Engineer: This site on lysyl-tRNA synthetase from Vibrionaceae mixes hydrophobic side chains with acidic groups and exposed backbone. How does an antibody Fv cover the greasy parts without leaving polar atoms unpaired?

The target is: MKLKQLKSWIQAHPDNVPHCYVIAHAGGAQYVVEVDVKQKLEPLKEDHTDEVMHFDSLDQVSEKLRKIGVKQATLRLMDPYDEFGPAEASCKEDMDITL

The starting Fv is: VH: EVQLQESGPSLVKPSQTLSLTCSVTGDSIINKILSWIRKFPGNKLEYMGYIISSRIKYYHPSLKSRISITRDTSKNQYYLQLNSVTTEDTATYYCARYRDEYWGQGTSVTVSS VL: DIVLTQSPATLSVTPGDSVSLSCRASQSVENNLHWYQQKSHESPRLLIKYTSILLSGIPSRFSGSGSGTDFTLSINSVETEDFGMYFCQQRQSNIITFGGGTKLEIK

Backbone model:
């Protein structure tokens, strides 16, 4: 999903904002956003390219999302060293955050 | 290699503000989550709150009216303020990273006239 | 907030005994239940995350079990270095809470 599509959706339906996941890559060096569209997670992409948007800090991604009207999100912390078992949800940590 | 160190006064008078600093060395704080925890006399622990980013913070409801957790990424420091302290705030105060479990050594604070 | 009740409050044992420490939650925390150890004059140390996952460097005599509201920390053949306080903690809610603790002491 491109940034302008998400922004237009929120402007048209401010009472039905799609749920956003802020995904922290290993060590928290990079963040990406995935948007829940009809129970499928789609990466948030730049408007002029088909490239996934990357953010260098939680402050940066939080500001971007807040400005377009996203008030709540899930912060998903992935730890590359915690991938010892099968793909269970217990190997990742989700935190509900208010932007 | 990563080290956390609490600092601040060991004695505070009732009704004053308790101010503590957590200094971090060996890593940048910009993308880390930091918690403040305290241990009361009698070995009871309380999770006071945590800071996720400069704007995103969560506080224990019993403290929400008098607690503030902040940070300064340029100094690589976190701060705890607790207003209107009473003798019930006498405790050892710890800063700790949320997930990878680096802890400071703790700092003992007594609230007494 | 989610209340964690630990029992017993104090457990007096001889080195070599095996023990179990109980933690009960006031509502389901799924598997988001963690165990900390605190020895005298030290900071708390995480032993077990997510009910049963031992942290690196923690001796294999420690184990955790349970789910939902009822959790157990087990120590097989207690060693003298194991005496101290043990706390459970839940992170299911954004309001993180600790149990009241169990003191493991020498008999």
């Amino acid at each position: 999903m491109k940034l302008k599509q998400l922004k237009s959706w929120i402007q048209a339906h401010p009472d039905n904002v799609p749920h956003c996941y802020v995904i922290a890559h290993a060590g928290g060096a990079q963040y990406v956003v995935e948007v829940d569209v009809k129970q499928k997670l789609e990466p948030l992409k730049e408007d002029h390219t088909d490239e996934v948007m990357h953010f260098d800090s939680l402050d940066q991604v939080s500001e971007k999302l807040r400005k377009i009207g996203v008030k709540q999100a899930t912060l998903r912390l992935m730890d590359p060293y915690d991938e010892f078992g099968p793909a269970e949800a217990s190997c990742k940590e989700d935190m509900d955050i208010t932007l | 290699e990563v080290q956390l160190q609490e600092s601040g006064p060991s004695l505070v008078k009732p009704s004053q503000t308790l101010s503590l600093t957590c200094s971090v060395t060996g890593d940048s704080i910009i993308n880390k989550i930091l918690s403040w925890i305290r241990k009361f006399p009698g070995n009871k622990l309380e999770y006071m709150g945590y800071i996720i980013s400069s704007r995103i913070k969560y506080y224990h409801p019993s403290l929400k009216s008098r607690i503030s957790i902040t940070r300064d990424t340029s100094k690589n420091q976190y701060y705890l303020q607790l207003n209107s302290v009473t003798t019930e705030d006498t405790a050892t105060y710890y800063c700790a990273r949320y997930r990878d479990e680096y802890w400071g050594q703790g700092t003992s604070v007594t609230v007494s006239s | 907030d989610i209340v964690l009740t630990q029992s017993p409050a104090t457990l007096s044992v001889t080195p070599g005994d095996s023990v179990s420490l109980s933690c009960r939650a006031s509502q389901s925390v799924e598997n988001n239940l963690h165990w900390y150890q605190q020895k005298s004059h030290e900071s708390p140390r995480l032993l077990i995350k997510y009910t049963s996952i031992l942290l690196s460097g923690i001796p294999s005599r420690f184990s955790g079990s349970g789910s939902g509201t009822d959790f157990t920390l087990s120590i097989n053949s207690v060693e003298t270095e194991d005496f101290g306080m043990y706390f459970c903690q839940q992170r299911q809610s954004n309001i993180i809470t600790f149990g009241g603790g169990t003191k493991l002491e020498i008999k």

Analyst: It has to match shape and polarity together. Every structure here is computed, and each effect reflects a model's assessment of the interface rather than a measurement. Numbering runs sequentially along each chain. Antibody residues carry HC or LC, for heavy or light chain, and unprefixed residues are the target's.

Engineer: HC I56, in CDR-H2, packs against the target's strand residue I97. What does HC I56→S do?

Analyst: It is predicted to bind better and becomes the current lead. Serine still touches I97 and adds a hydrogen bond to the T98 backbone. A small polar group probably suits this exposed stretch of strand.

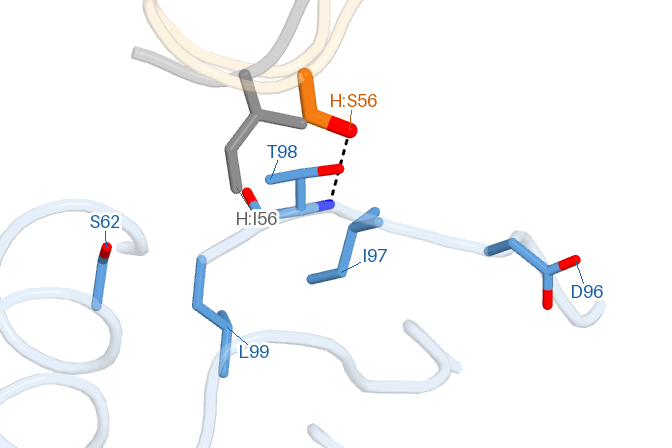
HC I56→S near I97 and T98, with the old side chain gray, the new one orange and target residues blue. Here and below, any dashes link polar atoms that lie close in one sampled model; a bond that most other predictions lack is treated as absent in the text.

Engineer: On that lead, what about HC I30→M with HC R55→T? The isoleucine has no stable contact, and the arginine lies against R66 and L99.

Analyst: Predicted affinity is higher, so both carry forward. HC T55 hydrogen-bonds to the T98 backbone and rests on L99, while HC M30 grazes S57. Removing a positive charge beside R66 plausibly helps, though the mutations are not separated.

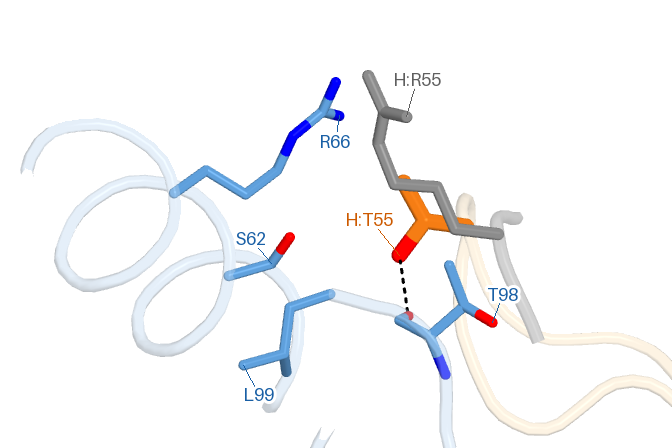
HC R55→T near R66, T98 and L99.

Engineer: HC S53 sits against L58, while LC Y50 hydrogen-bonds to E93 and LC R91 forms a salt bridge with it. How do HC S53→T, LC Y50→L and LC R91→N fare?

Analyst: Computed binding goes down sharply, and no reliable complex emerges. Stripping a hydroxyl and a positive charge from around E93 is a possible cause.

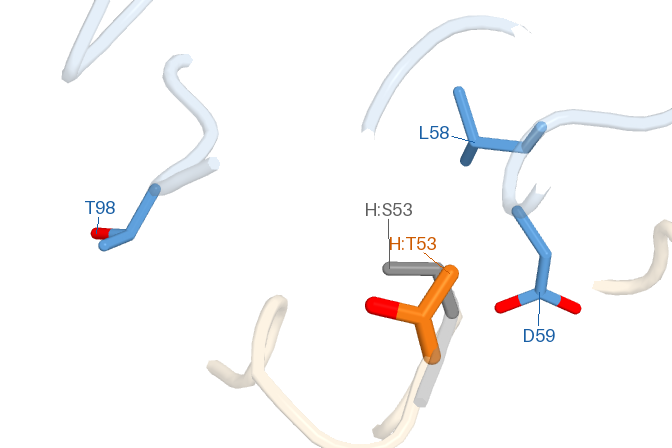
HC S53→T near L58 and D59.

Engineer: Consider HC N31→F with HC S53→I. The asparagine hydrogen-bonds to the G28 and D56 backbone and touches Y31 and S57; the serine meets L58.

Analyst: That is a large predicted loss. HC F31 makes a backbone hydrogen bond to Y31 and HC I53 still meets L58, but the antibody shifts and HC S54 loses its bonds to D59. The added bulk may displace these loops.

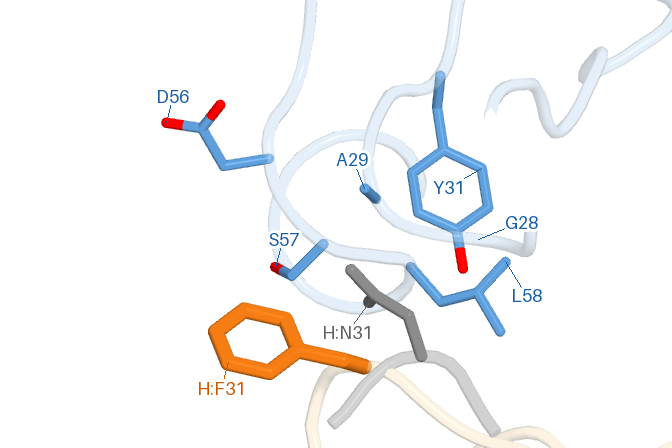
HC N31→F near G28, Y31, D56 and S57.

Engineer: And HC S56→A with HC Y98→P? The serine bonds to the T98 backbone. The tyrosine, in CDR-H3, covers L77 and M95 and hydrogen-bonds to E93.

Analyst: The mutant is far inferior by the score, with no dependable binding geometry. Both hydroxyls disappear, and proline may also distort CDR-H3.

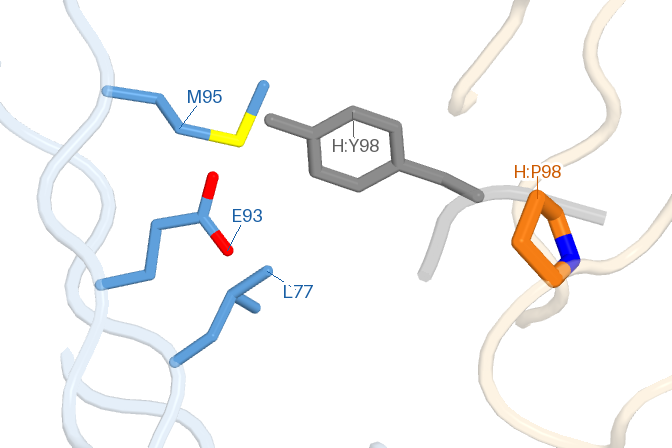
HC Y98→P overlaid on the earlier design's pose, near L77, E93 and M95.

Engineer: What of HC Y50→V, HC Y98→E and LC R91→P? Both tyrosines touch M95, and HC Y98 and LC R91 both engage E93.

Analyst: Predicted affinity is much lower, and the antibody's placement is uncertain. Removing a positive charge and adding a negative one near E93 probably makes this acidic patch repulsive.

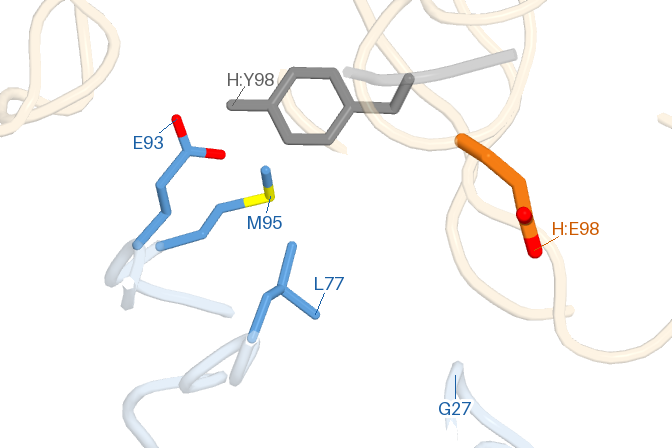
HC Y98→E near L77, E93 and M95.

Engineer: In CDR-H2, HC I52 contacts M95 and I97, HC S53 contacts L58, and HC Y58 bonds to the D96 backbone. What follows from HC I52→V, HC S53→N and HC Y58→F?

Analyst: The mutant is predicted to bind much worse. In a shifted complex, HC V52 meets L58 instead and HC F58 has no lasting partner. HC N53 bonds to D59, but HC S54 no longer does. The shorter valine may fit the strand poorly, though any of these mutations could contribute.

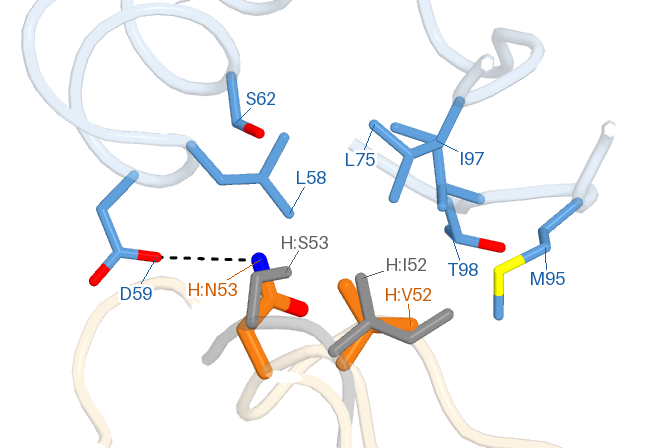
HC I52→V and HC S53→N near L58, D59, M95 and I97.

Engineer: Take HC I33→N, HC Y50→N and HC R99→Y. The first two positions lean on M95, and the arginine forms salt bridges with D79 and E93.

Analyst: Computed binding falls steeply, leaving no trustworthy arrangement. The mutant gives up both hydrophobic cover and a countercharge, and either could matter.

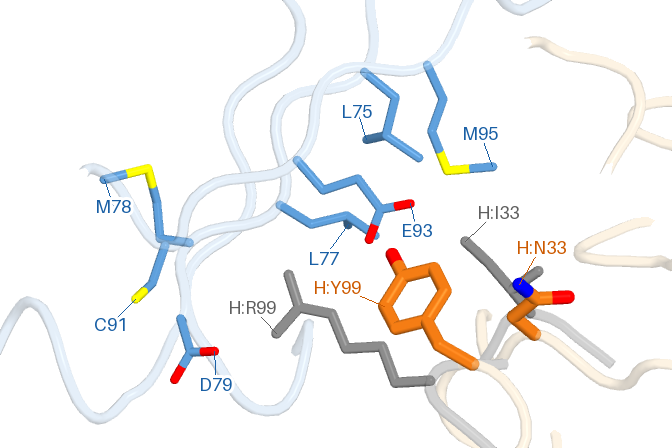
HC R99→Y and HC I33→N overlaid on the earlier design's pose, near D79, E93 and M95.

Engineer: How about HC Y50→D, HC Y58→N and LC Q92→K? The tyrosines contact M95 and D96 respectively, and the glutamine has no regular partner.

Analyst: This is a predicted gain, and the mutant becomes the current lead. HC N58 only brushes M95, and the other new residues make no consistent contact, so their own contacts do not explain it. The benefit may be indirect: HC R99 adds a bond to the C91 backbone, and it and LC Y50 settle against E93.

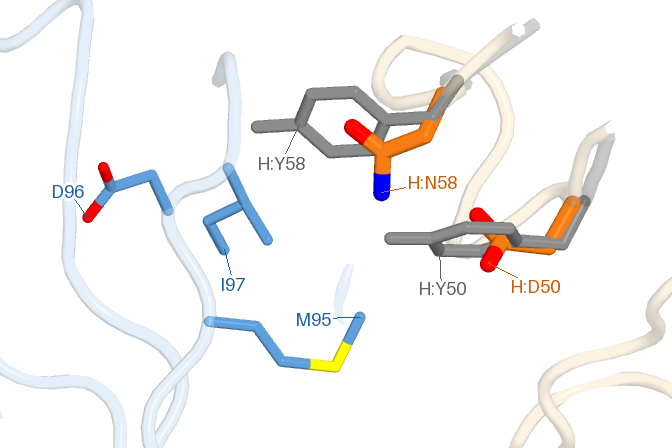
HC Y58→N and HC Y50→D near M95, D96 and I97.

Engineer: From there, what about HC I52→M, HC Y98→F and LC I53→T? The original residues touch M95 and I97; L77, M95 and E93; and Y81, respectively.

Analyst: Predicted affinity drops a long way. The antibody moves, HC M52 trades I97 for L75, and HC F98 and LC T53 lose hold of the target. Phenylalanine cannot hydrogen-bond to E93, which may be part of the cost.

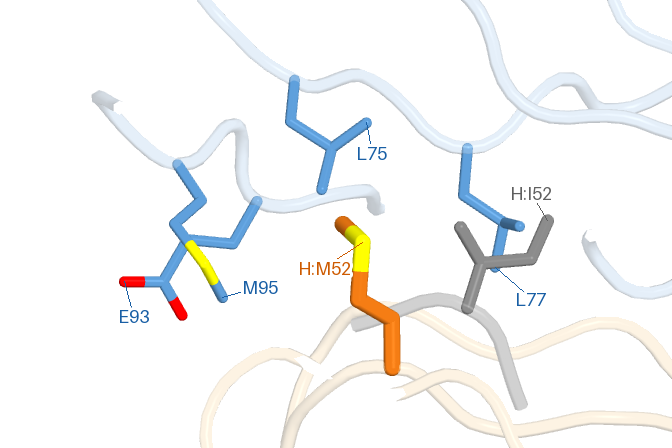
HC I52→M in a superposition of the two binders, near L75, L77 and M95.

Engineer: What does LC R91→A do alone, given the arginine's salt bridge with E93?

Analyst: It brings a large predicted loss. Alanine hardly reaches E93, and both HC Y98 and HC R99 come away from L77. This single mutation suggests that the salt bridge also steadies the neighboring CDR-H3 contacts.

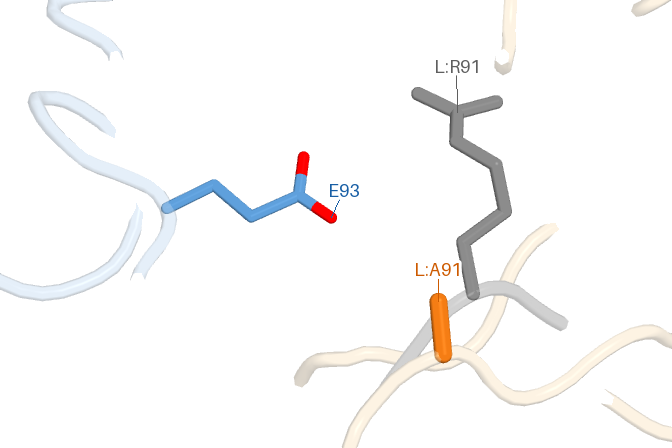
LC R91→A beside E93.

Engineer: LC N32, in CDR-L1, hydrogen-bonds to that same glutamate. What happens with LC N32→R?

Analyst: Computed binding is about the same, and the lead keeps asparagine. The arginine lies against E93 without forming a salt bridge. With LC R91 and HC R99 already there, another positive charge may have little to offer.

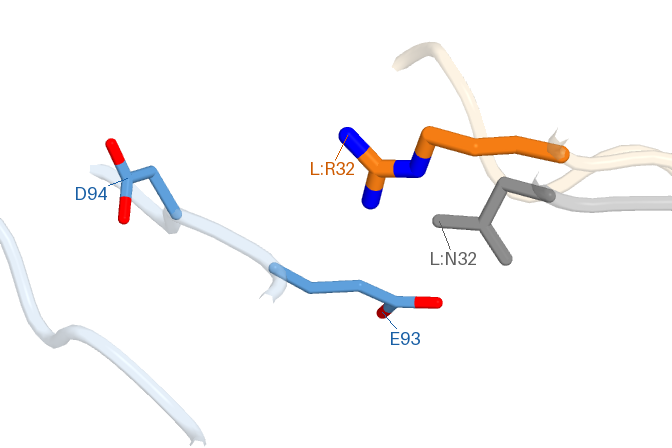
LC N32→R near E93 and D94.

Engineer: And HC Y98→N with LC N31→Q? The tyrosine spans L77, M95 and E93, and the asparagine bonds to the S90 backbone.

Analyst: That mutant is predicted to bind worse. Neither replacement keeps a stable contact, and the salt bridge from LC R91 to E93 disappears. Asparagine is probably too short to stand in for the ring, while glutamine may overshoot S90.

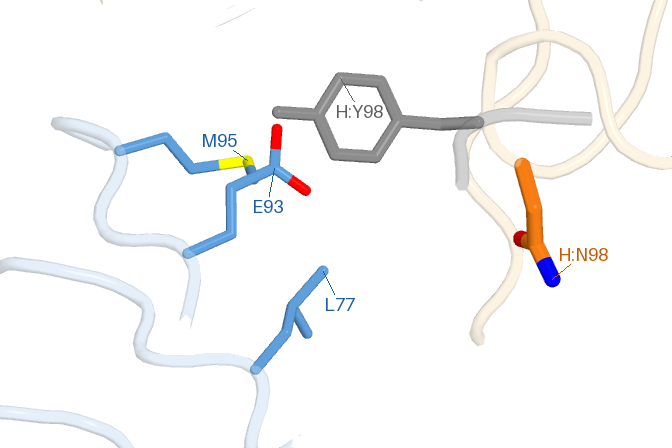
HC Y98→N near L77, E93 and M95.

Engineer: HC R99 pairs with D79 and E93, and LC R91 with E93. What comes of HC R99→Y with LC R91→H?

Analyst: Computed binding goes far down. HC Y99 contacts L77 and P80 and bonds to the M78 and D79 backbone, while LC H91 hydrogen-bonds to E93. These largely neutral contacts apparently cannot replace salt bridges on an acidic surface.

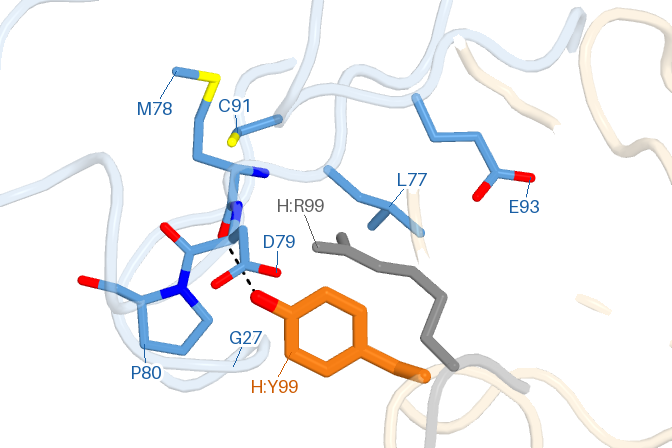
HC R99→Y near L77, M78, D79, P80 and E93.

Engineer: HC T55 and HC S56 both bond to the T98 backbone. How does HC T55→N with HC S56→L compare?

Analyst: It is markedly inferior by the score. Both bonds vanish, HC N55 only grazes D59, and HC L56 skims its neighbors. HC I52 also leaves I97, suggesting that larger side chains push the loop off the strand.

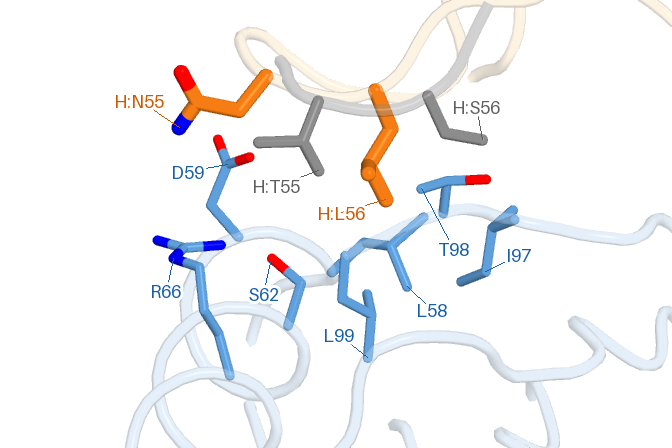
HC S56→L and HC T55→N near D59, I97, T98 and L99.

Engineer: HC I33, in CDR-H1, makes only glancing contact with L75, L77 and M95. What about HC I33→L?

Analyst: Predicted affinity is much lower. Leucine rests against M95, while HC R99 loses its bond to the C91 backbone and HC S56 packs less against T98. The contacts explain little of so large an effect; isoleucine's branching may help position the surrounding loops.

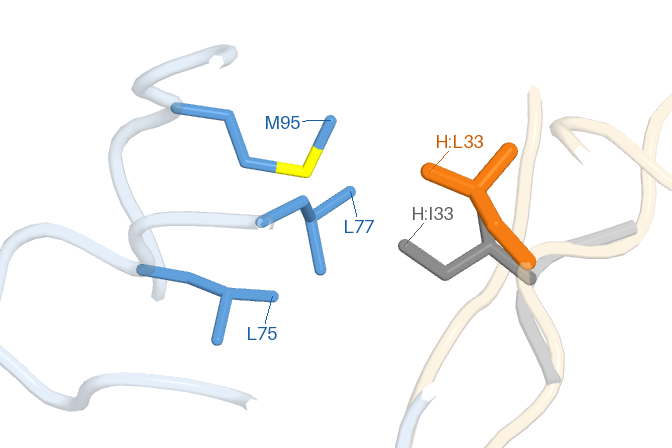
HC I33→L near L75, L77 and M95.

Engineer: Consider HC T55→R, HC S56→I and HC R99→P. The first two positions bond to the T98 backbone, and the third pairs with D79 and E93.

Analyst: The predicted loss is large, with no credible docked structure. The mutant restores two starting residues and removes the CDR-H3 positive charge, so several causes are plausible.

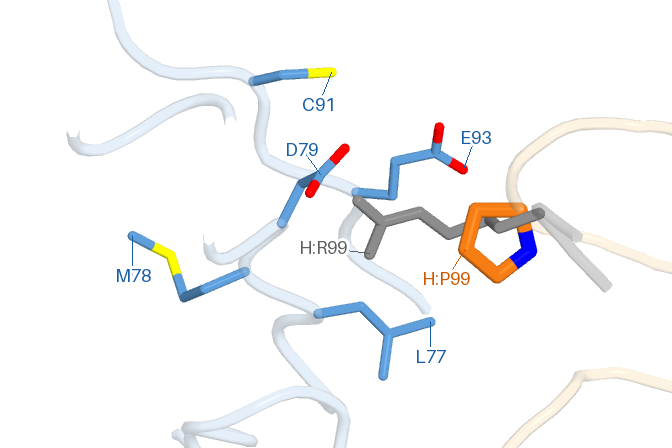
HC R99→P near L77, D79, C91 and E93.

Engineer: What about HC S56→H alone, where serine touches I97 and bonds to the T98 backbone?

Analyst: It is predicted to bind far worse. Histidine keeps the T98 bond and adds one to S62, but HC I52 leaves I97 and HC S54 loses its backbone bond to D59. Hydrogen bonding alone seems insufficient here: the side chain probably also needs to be small.

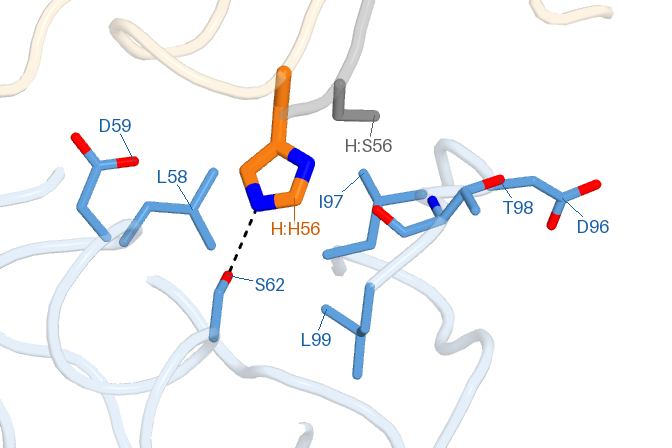
HC S56→H near L58, S62, I97 and T98.

Engineer: Which design comes out best overall?

Analyst: The current lead, carrying HC I30→M, HC Y50→D, HC R55→T, HC I56→S, HC Y58→N and LC Q92→K. It is predicted to bind far better than the start, with a confidently modelled interface.

Its sequence is: VH: EVQLQESGPSLVKPSQTLSLTCSVTGDSIMNKILSWIRKFPGNKLEYMGDIISSTSKNYHPSLKSRISITRDTSKNQYYLQLNSVTTEDTATYYCARYRDEYWGQGTSVTVSS VL: DIVLTQSPATLSVTPGDSVSLSCRASQSVENNLHWYQQKSHESPRLLIKYTSILLSGIPSRFSGSGSGTDFTLSINSVETEDFGMYFCQQRKSNIITFGGGTKLEIK

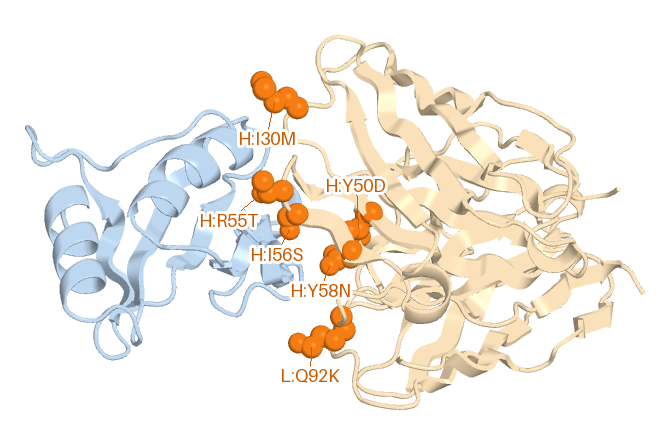
The whole final complex, with the target pale blue, the binder pale orange and side chains that differ from the start as orange spheres.

Engineer: So what does this target want from a binder?

Analyst: The predictions favor positive charge at the acidic patch, with LC R91 on E93, and HC R99 on both E93 and D79. HC Y98 suits the boundary with the hydrophobic patch, its ring covering L77 and M95 while its hydroxyl reaches E93. Along the strand, they favor hydrophobic HC I52 over M95 and I97, and small hydroxyl side chains at HC 55 and HC 56 for the T98 backbone. HC S54 and HC R71 hold D59 on the helix.

They argue against bulk at HC 56, removing LC R91, and swapping HC I33 even for leucine. On less direct evidence, from combined mutations, they also disfavor positive charge beside R66, larger residues at HC 53, and replacing HC Y98 or HC R99. Throughout, a new contact seems useful only if the surrounding ones stay in place.